Redesigning a minibinder against a thioredoxin

An exposed strand edge beside a helix poses a mixed chemical problem. Backbone groups need hydrogen bond partners, nonpolar side chains need cover, and the charged residues among them are costly to take out of water. Such a site lies on thioredoxin from Thermosphaera aggregans, the target here of a 72-residue minibinder. Every structure and every effect on binding described below is computed by a predictive model, and none is measured.

Target sequence: MYELNSREEFERALTANELVIIEYYYPGSKESSILSETIKELEKHIDPNIFVCKVNALREDITGEKLSPTPLIRVYYKGAMIFEQKGVFENLDLNVQVLRRGIRSTLASKGVKIRV

Starting binder: MYWLEFVAPSDDDDVLDDFEAAVLAKYGLIVSRHSGGRLSLVVTADQRDEVIAFAESFGFRWRPDPDPDLLQ

This is the structural model for those sequences.
Amino acid sequence: MYELNSREEFERALTANELVIIEYYYPGSKESSILSETIKELEKHIDPNIFVCKVNALREDITGEKLSPTPLIRVYYKGAMIFEQKGVFENLDLNVQVLRRGIRSTLASKGVKIRV
Amino acid sequence: MYWLEFVAPSDDDDVLDDFEAAVLAKYGLIVSRHSGGRLSLVVTADQRDEVIAFAESFGFRWRPDPDPDLLQ
Repeated sequence: MYELNSREEFERALTANELVIIEYYYPGSKESSILSETIKELEKHIDPNIFVCKVNALREDITGEKLSPTPLIRVYYKGAMIFEQKGVFENLDLNVQVLRRGIRSTLASKGVKIRV
Repeated sequence: MYWLEFVAPSDDDDVLDDFEAAVLAKYGLIVSRHSGGRLSLVVTADQRDEVIAFAESFGFRWRPDPDPDLLQ
């Protein structure tokens, strides 16, 4: 999974890609590790043109915001956030199914036809 | 488990933040935010009716899920 290491990379990820999934992780967090594994499994099912990446949530200089110490996933369409989930279930398969259903629901509401 | 979806009375971040914090504090539930002021939750069967009522007390409108079984 590509890691965003600068504000410029973060902004380019949003402007250069139609759909972006960003994991906001906390180093050493068990929940972030579960979320990372969840996203690796999710990648097997989604359109390969979706840009999947991660960012250290403690790097306010990159994200532009101060985040709570909870791992989070956001989905951006044409640079706008369309889906956000804070936290993760312990069960990997449940996490994947919840994310797929949630992302599909928000894409459908916007009339976006991208496989998830 | 059950997928629940709600429409907030506004897409104001404060409204969404208040509900998200309250439902986490009371039920320990994870909330997903969708664009357009919508939220979703995954609940157990015995929480379902109570959580719907709780969300409605915040002014959220329940959207009945055409597939009530989670992840089917």

All mutations are in the binder, and all residues numbered above 72 belong to the target. At the start, the binder's second strand pairs with the target's strand at Ile82 and Glu84. Binder Ile30 covers the turn from Gln85 to Phe89, while Trp3, His34, Val42 and the C-terminal tail meet the target helix that carries Arg101. A script chooses the mutations, making each round's changes on the running best.

Round 1 makes p.Pro68Ala in the tail, where the proline has no lasting contact with the target. Predicted affinity increases, and the mutation is carried forward. Ala68 only brushes Arg101, which explains little. Removing the proline ring may free the tail to settle against the helix.

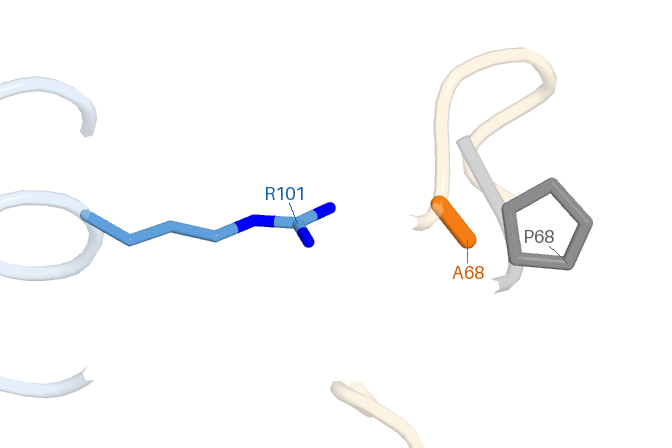
The p.Pro68Ala mutation near Arg101, with the old side chain in gray, the new one in orange and target residues in blue. Here and below, any dashes link polar atoms that lie close in one sampled model; some don't hold up in repeat predictions, and the text doesn't count them.

Round 2 tries p.Glu20Gln + p.Ser32Tyr. Glu20, in the binder's first helix, forms a salt bridge with Lys86 in the starting model but now only grazes it. Ser32, on the second strand, rests on Phe83 and hydrogen bonds to Gln85. The variant is expected to be a much weaker binder. Gln20 still grazes Lys86, while Tyr32 lies against Phe83, Gln85 and Val98 without the hydrogen bond, and Ile30 loses its hold on Gln85. The ring may be too large here, or the missing negative charge may matter.

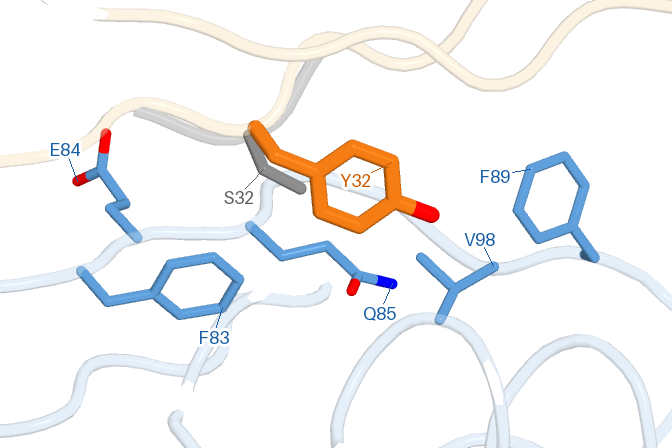
The p.Ser32Tyr mutation with target Phe83, Glu84, Gln85, Phe89 and Val98.

Round 3 brings p.Trp3Met + p.Arg33Ile + p.Leu71Tyr. Trp3, on the first strand, covers Val98, Arg101 and Gly102. Arg33 pairs through its backbone with Glu84, its charge close to that of Lys86, and Leu71 leans on Gln97. Together the mutations are expected to reduce affinity. Met3 no longer reaches Gly102, Ile33 keeps the backbone bond, and Tyr71 only skims Leu94 and Gln97. Poorer coverage of the helix is a plausible cause, though it is not isolated.

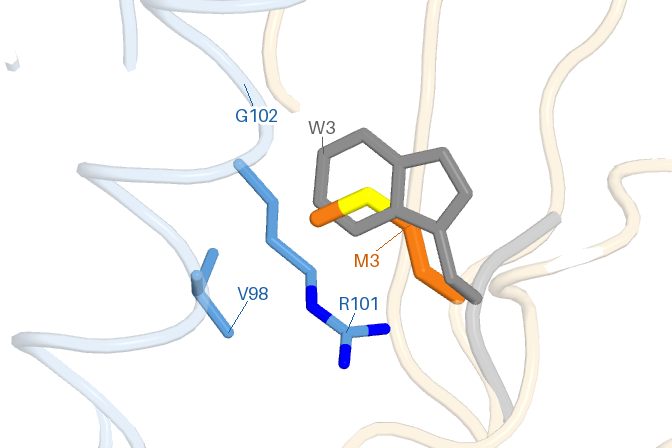
The p.Trp3Met mutation with target Val98, Arg101 and Gly102.

Round 4 combines p.Arg33Phe + p.Arg38Gln + p.Leu71Tyr. Arg33 sits in the strand pairing at Glu84, Leu71 lies on Gln97, and Arg38 reaches from the third strand to hydrogen bond with Ser105 and Ser109. Predicted affinity decreases sharply. Phe33 preserves the pairing, but Gln38 scarcely meets the serines and Tyr71 has no stable contact. Glutamine is probably too short to stand in for Arg38, although the other mutations may share the cost.

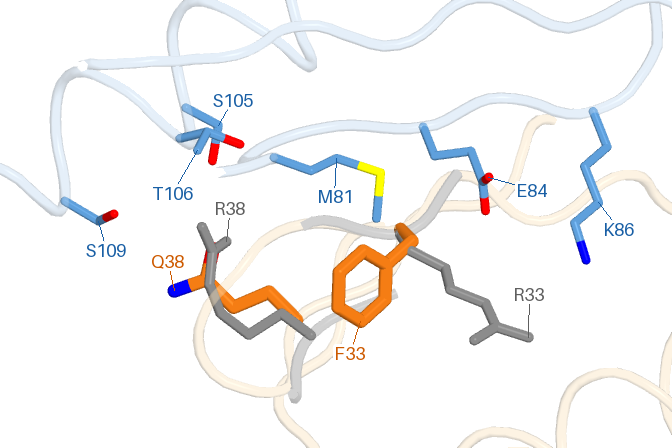
The p.Arg33Phe and p.Arg38Gln mutations with target Glu84, Lys86, Ser105 and Ser109.

Round 5 tests p.Val31Thr + p.Ser35Arg + p.Leu71Arg. Val31 lightly touches the stretch from Glu84 to Lys86, Ser35 rests on Ile82 and pairs with its backbone, and Leu71 contacts Gln97. A far weaker binder is expected. Thr31 behaves like the valine, and Arg35 keeps the Ile82 contacts but brings a positive charge near Lys110. Arg71 loses touch, while Asp67 and Leu70 pick up contacts with Arg101 and Gln97. Crowding and repulsion at position 35 could outweigh those gains.

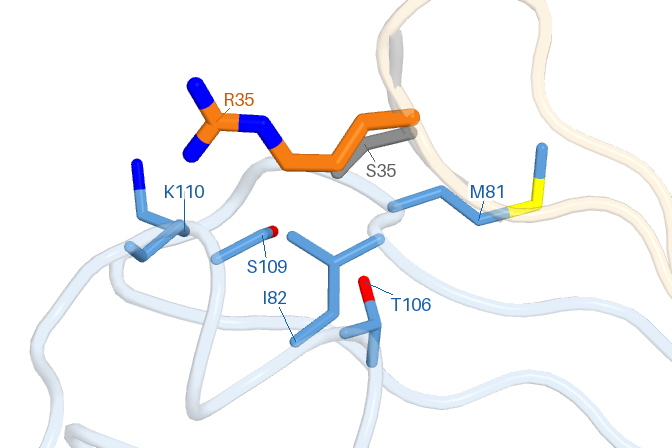
The p.Ser35Arg mutation with target Ile82, Thr106, Ser109 and Lys110.

Round 6 introduces p.Met1Thr + p.Glu20Lys + p.Ser32Thr. Met1 is in slight contact with Leu94, as Glu20 is with Lys86, and Ser32 meets Phe83 and bonds to Gln85. Predicted affinity decreases steeply. The model finds no reliable placement for the binder, so new contacts cannot be read. A lysine facing Lys86 would turn attraction into repulsion, but that remains a guess.

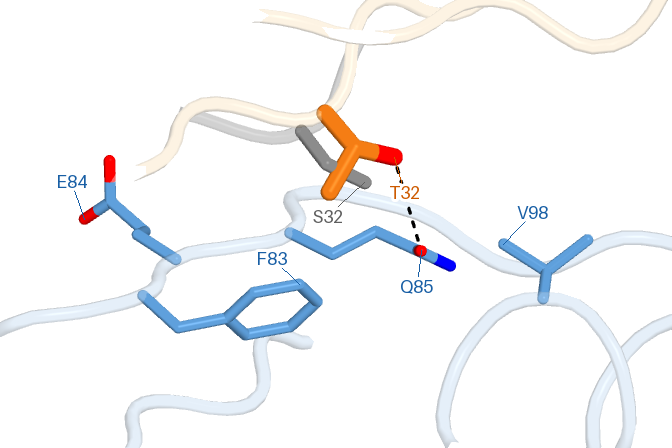
The p.Ser32Thr mutation with target Phe83, Glu84, Gln85 and Val98.

Round 7 makes p.Val43Ala, at a third-strand position with no consistent target contact. Predicted affinity is essentially unchanged, and the running best stays. Ala43 makes no contact either, as expected for a position outside the interface.

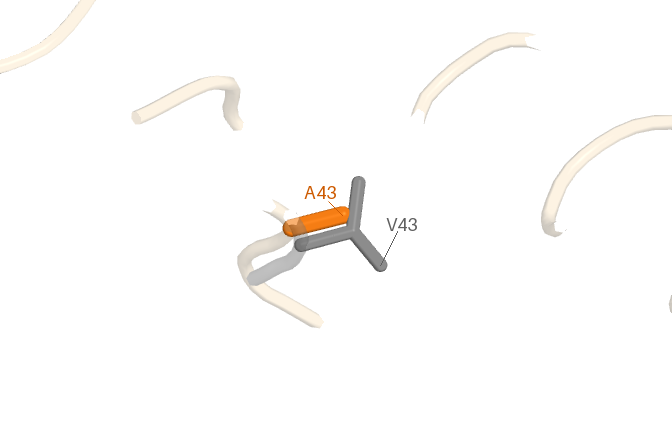
The p.Val43Ala mutation, with no target residue close enough to be drawn.

Round 8 alters the tail with p.Asp67Asn + p.Ala68Val + p.Gln72Lys. Asp67 and Ala68 both brush Arg101, and Gln72 brushes Gln97. This set is expected to reduce affinity. Val68 retains a light touch, while Asn67 and Lys72 drift out of contact. These contacts are too faint to give a clear explanation, though a less negative tail may be less attracted to Arg101.

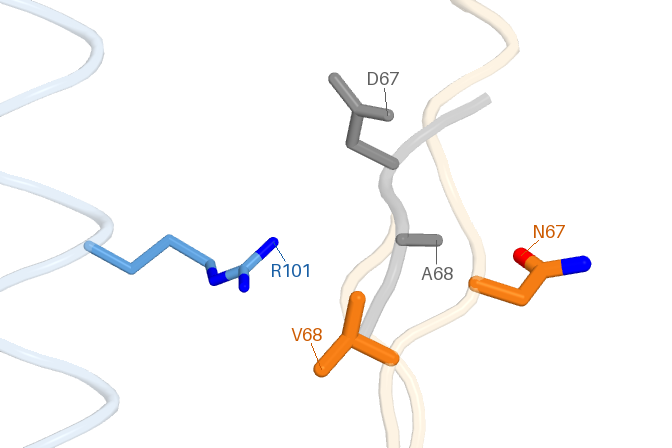
The p.Ala68Val and p.Asp67Asn mutations with target Arg101.

Round 9 tries p.Trp3Tyr + p.His34Glu + p.Leu71Ser. Trp3 spans Val98, Arg101 and Gly102, and Leu71 sits on Gln97. His34, on the second strand, lies against Phe83 and Gly102 and hydrogen bonds to the glycine's backbone. The result is expected to be a weaker binder. Tyr3 holds only Arg101, Ser71 makes no lasting contact, and Glu34 leaves Phe83 to bond with Ser105 and rest on Thr106. Ser35 and Asp67 gain backbone hydrogen bonds, but Arg38 loses its bond to Ser109. The new polar contacts apparently do not repay the uncovered nonpolar surface.

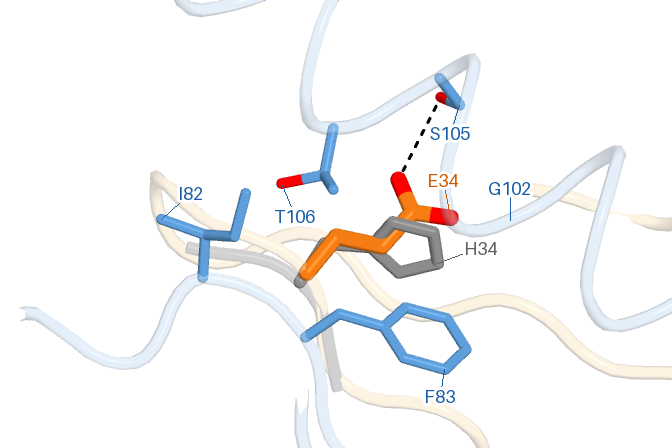
The p.His34Glu mutation with target Phe83, Gly102, Ser105 and Thr106.

Round 10 pairs p.Ser32Thr + p.Ala68Glu. Ser32 has its contacts with Phe83 and Gln85, and Ala68 just reaches Arg101. Predicted affinity decreases. Thr32 stays on Phe83 but drops the Gln85 hydrogen bond, and Glu68 forms no salt bridge with Arg101, although Asp67 gains a backbone bond to it. The lost bond and the unpaired charge are both candidates, and this round cannot separate them.

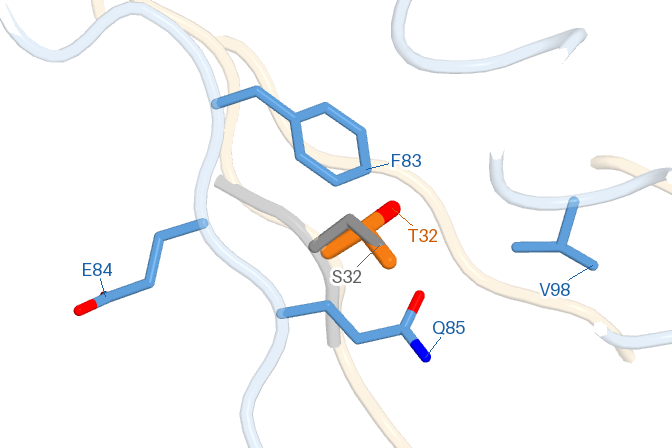
The p.Ser32Thr mutation with target Phe83, Glu84, Gln85 and Val98.

Round 11 makes p.Glu5Leu + p.Arg33Lys + p.His34Leu. Glu5, on the first strand, hydrogen bonds to Ser105, Arg33 pairs with Glu84 near Lys86, and His34 sits between Phe83 and Gly102. The combination is expected to enhance affinity and becomes the running best. Leu5 merely grazes Ser105, Lys33 behaves like the arginine, and Leu34 nestles against Phe83, Ser105 and Thr106. Trp3 now reaches Ser105, and Ser35 and Gln72 gain backbone hydrogen bonds to Thr106 and Gln97. Leucine may suit the groove between strand and helix because it has no polar atoms to bury, but the credit belongs to the whole set.

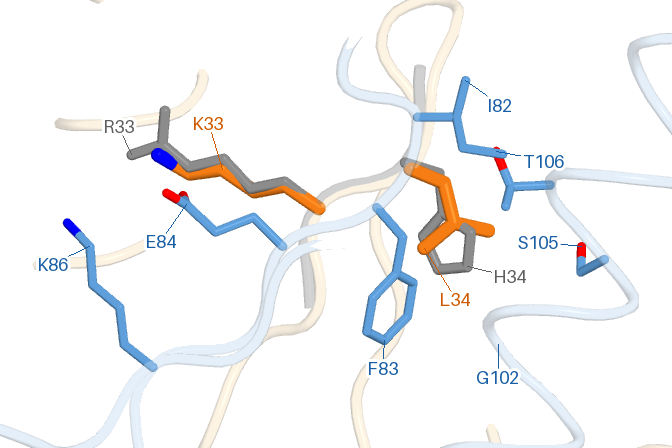
The p.His34Leu and p.Arg33Lys mutations with target Phe83, Glu84, Lys86, Ser105 and Thr106.

Round 12 tests p.Leu71Phe, where the leucine now only skims Leu94, Gln97 and Val98. Predicted affinity stays about level, so the mutation is not kept. Phe71 settles on Asp93, Leu94 and Gln97, but the backbone bonds from Ala68 to Arg101 and from Gln72 to Gln97 disappear. The tail seems to trade one hold for another.

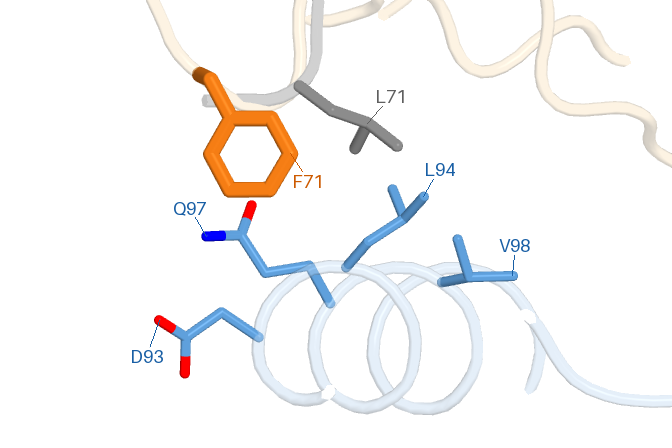
The p.Leu71Phe mutation with target Asp93, Leu94, Gln97 and Val98.

Round 13 combines p.Leu5Tyr + p.Glu20Lys, replacing residues in light contact with Ser105 and Lys86, respectively. This variant is expected to be a much weaker binder. Again no trustworthy complex emerges. Lys20 is shared with round 6, which strengthens the suspicion of repulsion from Lys86, although the bulk of Tyr5 cannot be excluded.

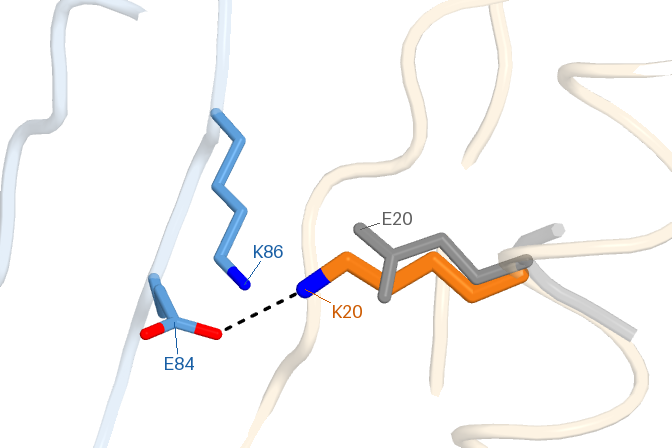
The p.Glu20Lys mutation with target Glu84 and Lys86.

Round 14 brings p.Arg38Tyr + p.Leu71Met. Arg38 bonds to Ser105 and Ser109, and Leu71 lies loosely by Leu94, Gln97 and Val98. The pair is expected to reduce affinity. Neither new side chain keeps a stable contact, and the tail exchanges the backbone bonds of Ala68 and Gln72 for one between Asp67 and Arg101. As in round 4, the serines lose their partner, suggesting that they call for arginine's long reach and hydrogen bond donors.

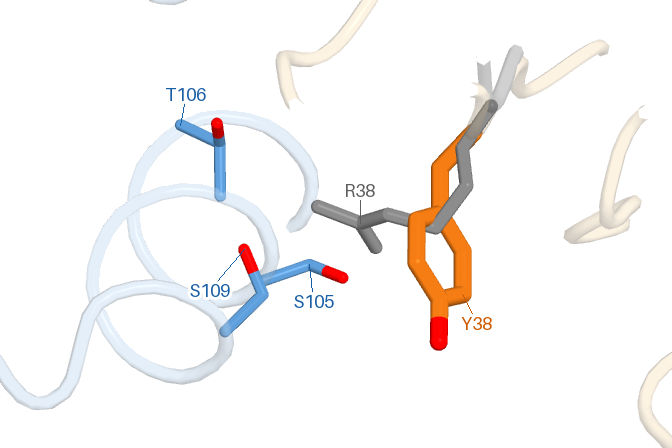
The p.Arg38Tyr mutation with target Ser105, Thr106 and Ser109.

Round 15 introduces p.Trp3Gln + p.Ser35His + p.Ala68Tyr. Trp3 covers Arg101, Gly102 and Ser105, Ser35 pairs with Ile82 and bonds to Thr106, and Ala68 has a backbone bond to Arg101. Predicted affinity decreases greatly. Gln3 offers just a hydrogen bond to Arg101, which Tyr68 only grazes. His35 keeps the serine's contacts and extends to Ser109 and Lys110, Lys33 gains a salt bridge with Glu84, and Asp67 bonds to Arg101. The contact network looks richer, so the loss may come from removing the tryptophan ring or from crowding at position 35.

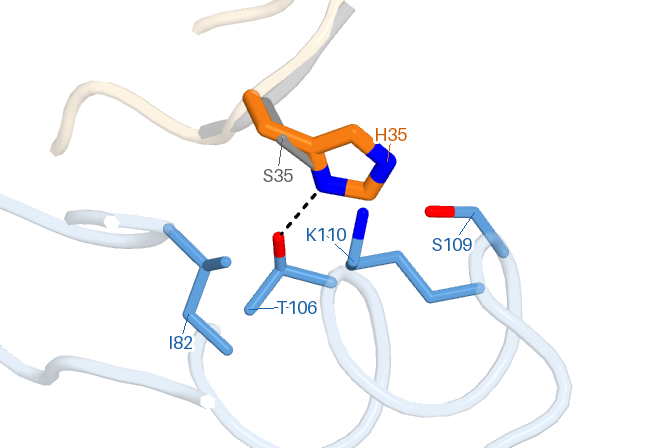
The p.Ser35His mutation with target Ile82, Thr106, Ser109 and Lys110.

Round 16 makes p.Trp3Phe alone, replacing the ring that lies across Arg101, Gly102 and Ser105. The mutation is expected to reduce affinity severely. Phe3 retains Arg101 and Gly102 but falls short of Ser105, and Gln72 loses its bond to Gln97. Aromatic character alone appears insufficient. Glycine leaves a flat patch on the helix that the broad indole probably covers best, which also fits the methionine, tyrosine and glutamine variants.

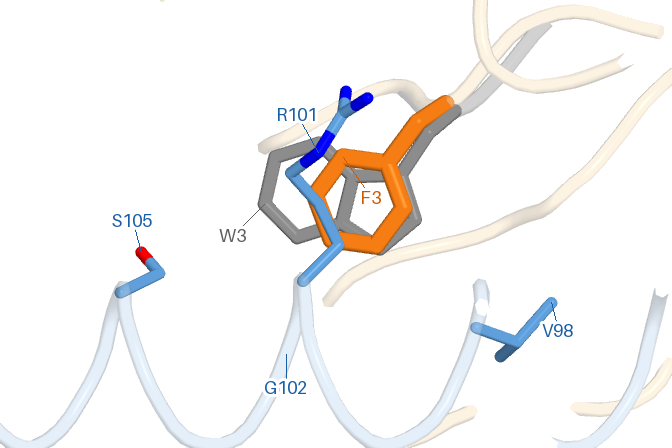
The p.Trp3Phe mutation with target Val98, Arg101, Gly102 and Ser105.

Round 17 tries p.Ser32Ile, at the serine that touches Phe83 and bonds to Gln85. No appreciable change in affinity is predicted, and Ser32 stays. Ile32 presses on both target residues, while Ile30 lets go of Gln85 and Leu34 shifts from Ser105 toward Gly102. The hydrogen bond thus seems replaceable by nonpolar contact, and its loss alone is an incomplete explanation for the tyrosine and threonine rounds.

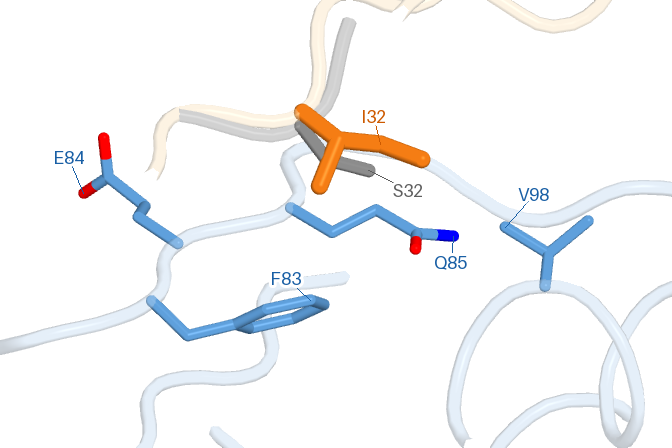
The p.Ser32Ile mutation with target Phe83, Glu84, Gln85 and Val98.

Round 18 pairs p.Asp69Arg + p.Leu71Asn. Asp69 has no regular target contact, and Leu71 skims Leu94, Gln97 and Val98. The variant is expected to be a stronger binder, and both mutations are carried forward. Arg69 only brushes Arg101, but the tail rearranges. Asn71 and Asp67 make backbone hydrogen bonds to Gln97 and Arg101, replacing those of Gln72 and Ala68, and Leu70 lies against both target residues. The gain probably reflects this reseating more than either side chain by itself.

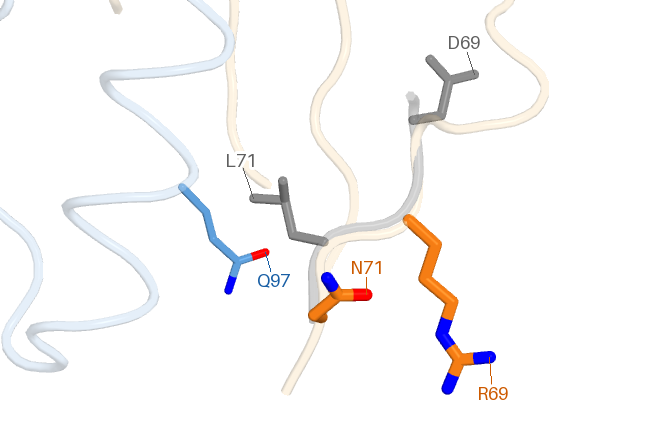
The p.Leu71Asn and p.Asp69Arg mutations with target Gln97, the old binder overlaid on the new pose.

Round 19 tests p.Glu20Ile + p.Arg69Gln + p.Leu70Tyr. Glu20 grazes Lys86, Arg69 grazes Arg101, and Leu70 rests on Gln97 and Arg101. Predicted affinity decreases by a wide margin. Ile20 and Gln69 have no lasting contacts, and Tyr70 keeps only a faint one with Gln97. Trp3 slides from Gly102 and Ser105 toward Gln97 and Val98, Leu34 also leaves Ser105, and Lys33 leans on Glu84. Losing Leu70 may unsettle the contacts along the helix, though the removal of Glu20 is again a possible cause.

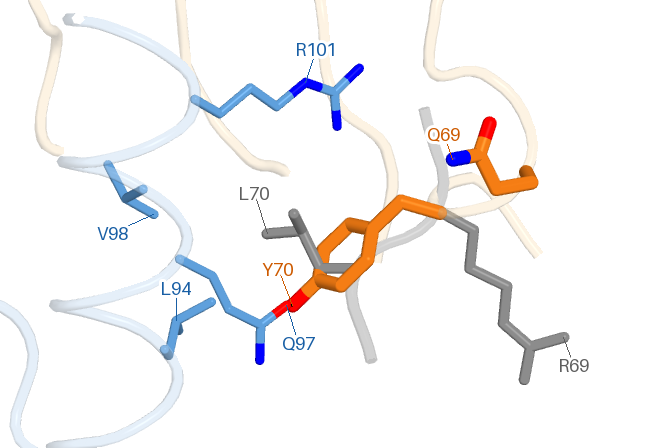
The p.Leu70Tyr and p.Arg69Gln mutations with target Leu94, Gln97, Val98 and Arg101.

The overall best is the round 18 design, carrying p.Glu5Leu + p.Arg33Lys + p.His34Leu + p.Pro68Ala + p.Asp69Arg + p.Leu71Asn. It is expected to be a much stronger binder than the starting design, and its interface is modelled with confidence.

Final binder: MYWLLFVAPSDDDDVLDDFEAAVLAKYGLIVSKLSGGRLSLVVTADQRDEVIAFAESFGFRWRPDPDARLNQ

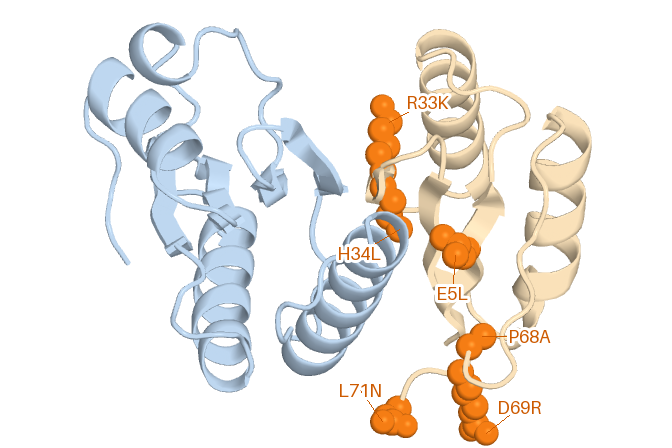
The final complex, with the target in pale blue, the binder in pale orange and side chains that differ from the start as orange spheres.

On this target, the predictions favor a binder strand that pairs with Ile82 and Glu84 through the backbone of positions 35 and 33. They favor tryptophan at position 3, over Arg101, Gly102 and Ser105, where even phenylalanine is a costly substitute. The best design sets Leu34 between Phe83 and the helix, a small Ser35 against Thr106, Lys33 beside Glu84, and a long Arg38 toward Ser105 and Ser109, although none of these is tested alone. Position 32 accepts serine or isoleucine against Phe83 and Gln85. Ile30 and Val42, never varied, provide nonpolar cover around Val88, Phe89 and Val98. In the tail, the predictions favor alanine over proline at position 68, with Leu70 and the backbone of Asp67 and Asn71 holding Gln97 and Arg101.

The predictions argue against a smaller side chain at position 3 and, less directly, against bulk at position 35, replacing Arg38, or putting positive charge near Lys86 or Lys110. Glu20 is best kept despite its faint contact, since every variant lacking it is predicted to bind far more weakly, though always with other mutations present. An aromatic ring at position 71 brings no predicted gain, and added contacts seem to help only when the existing hold on the helix survives.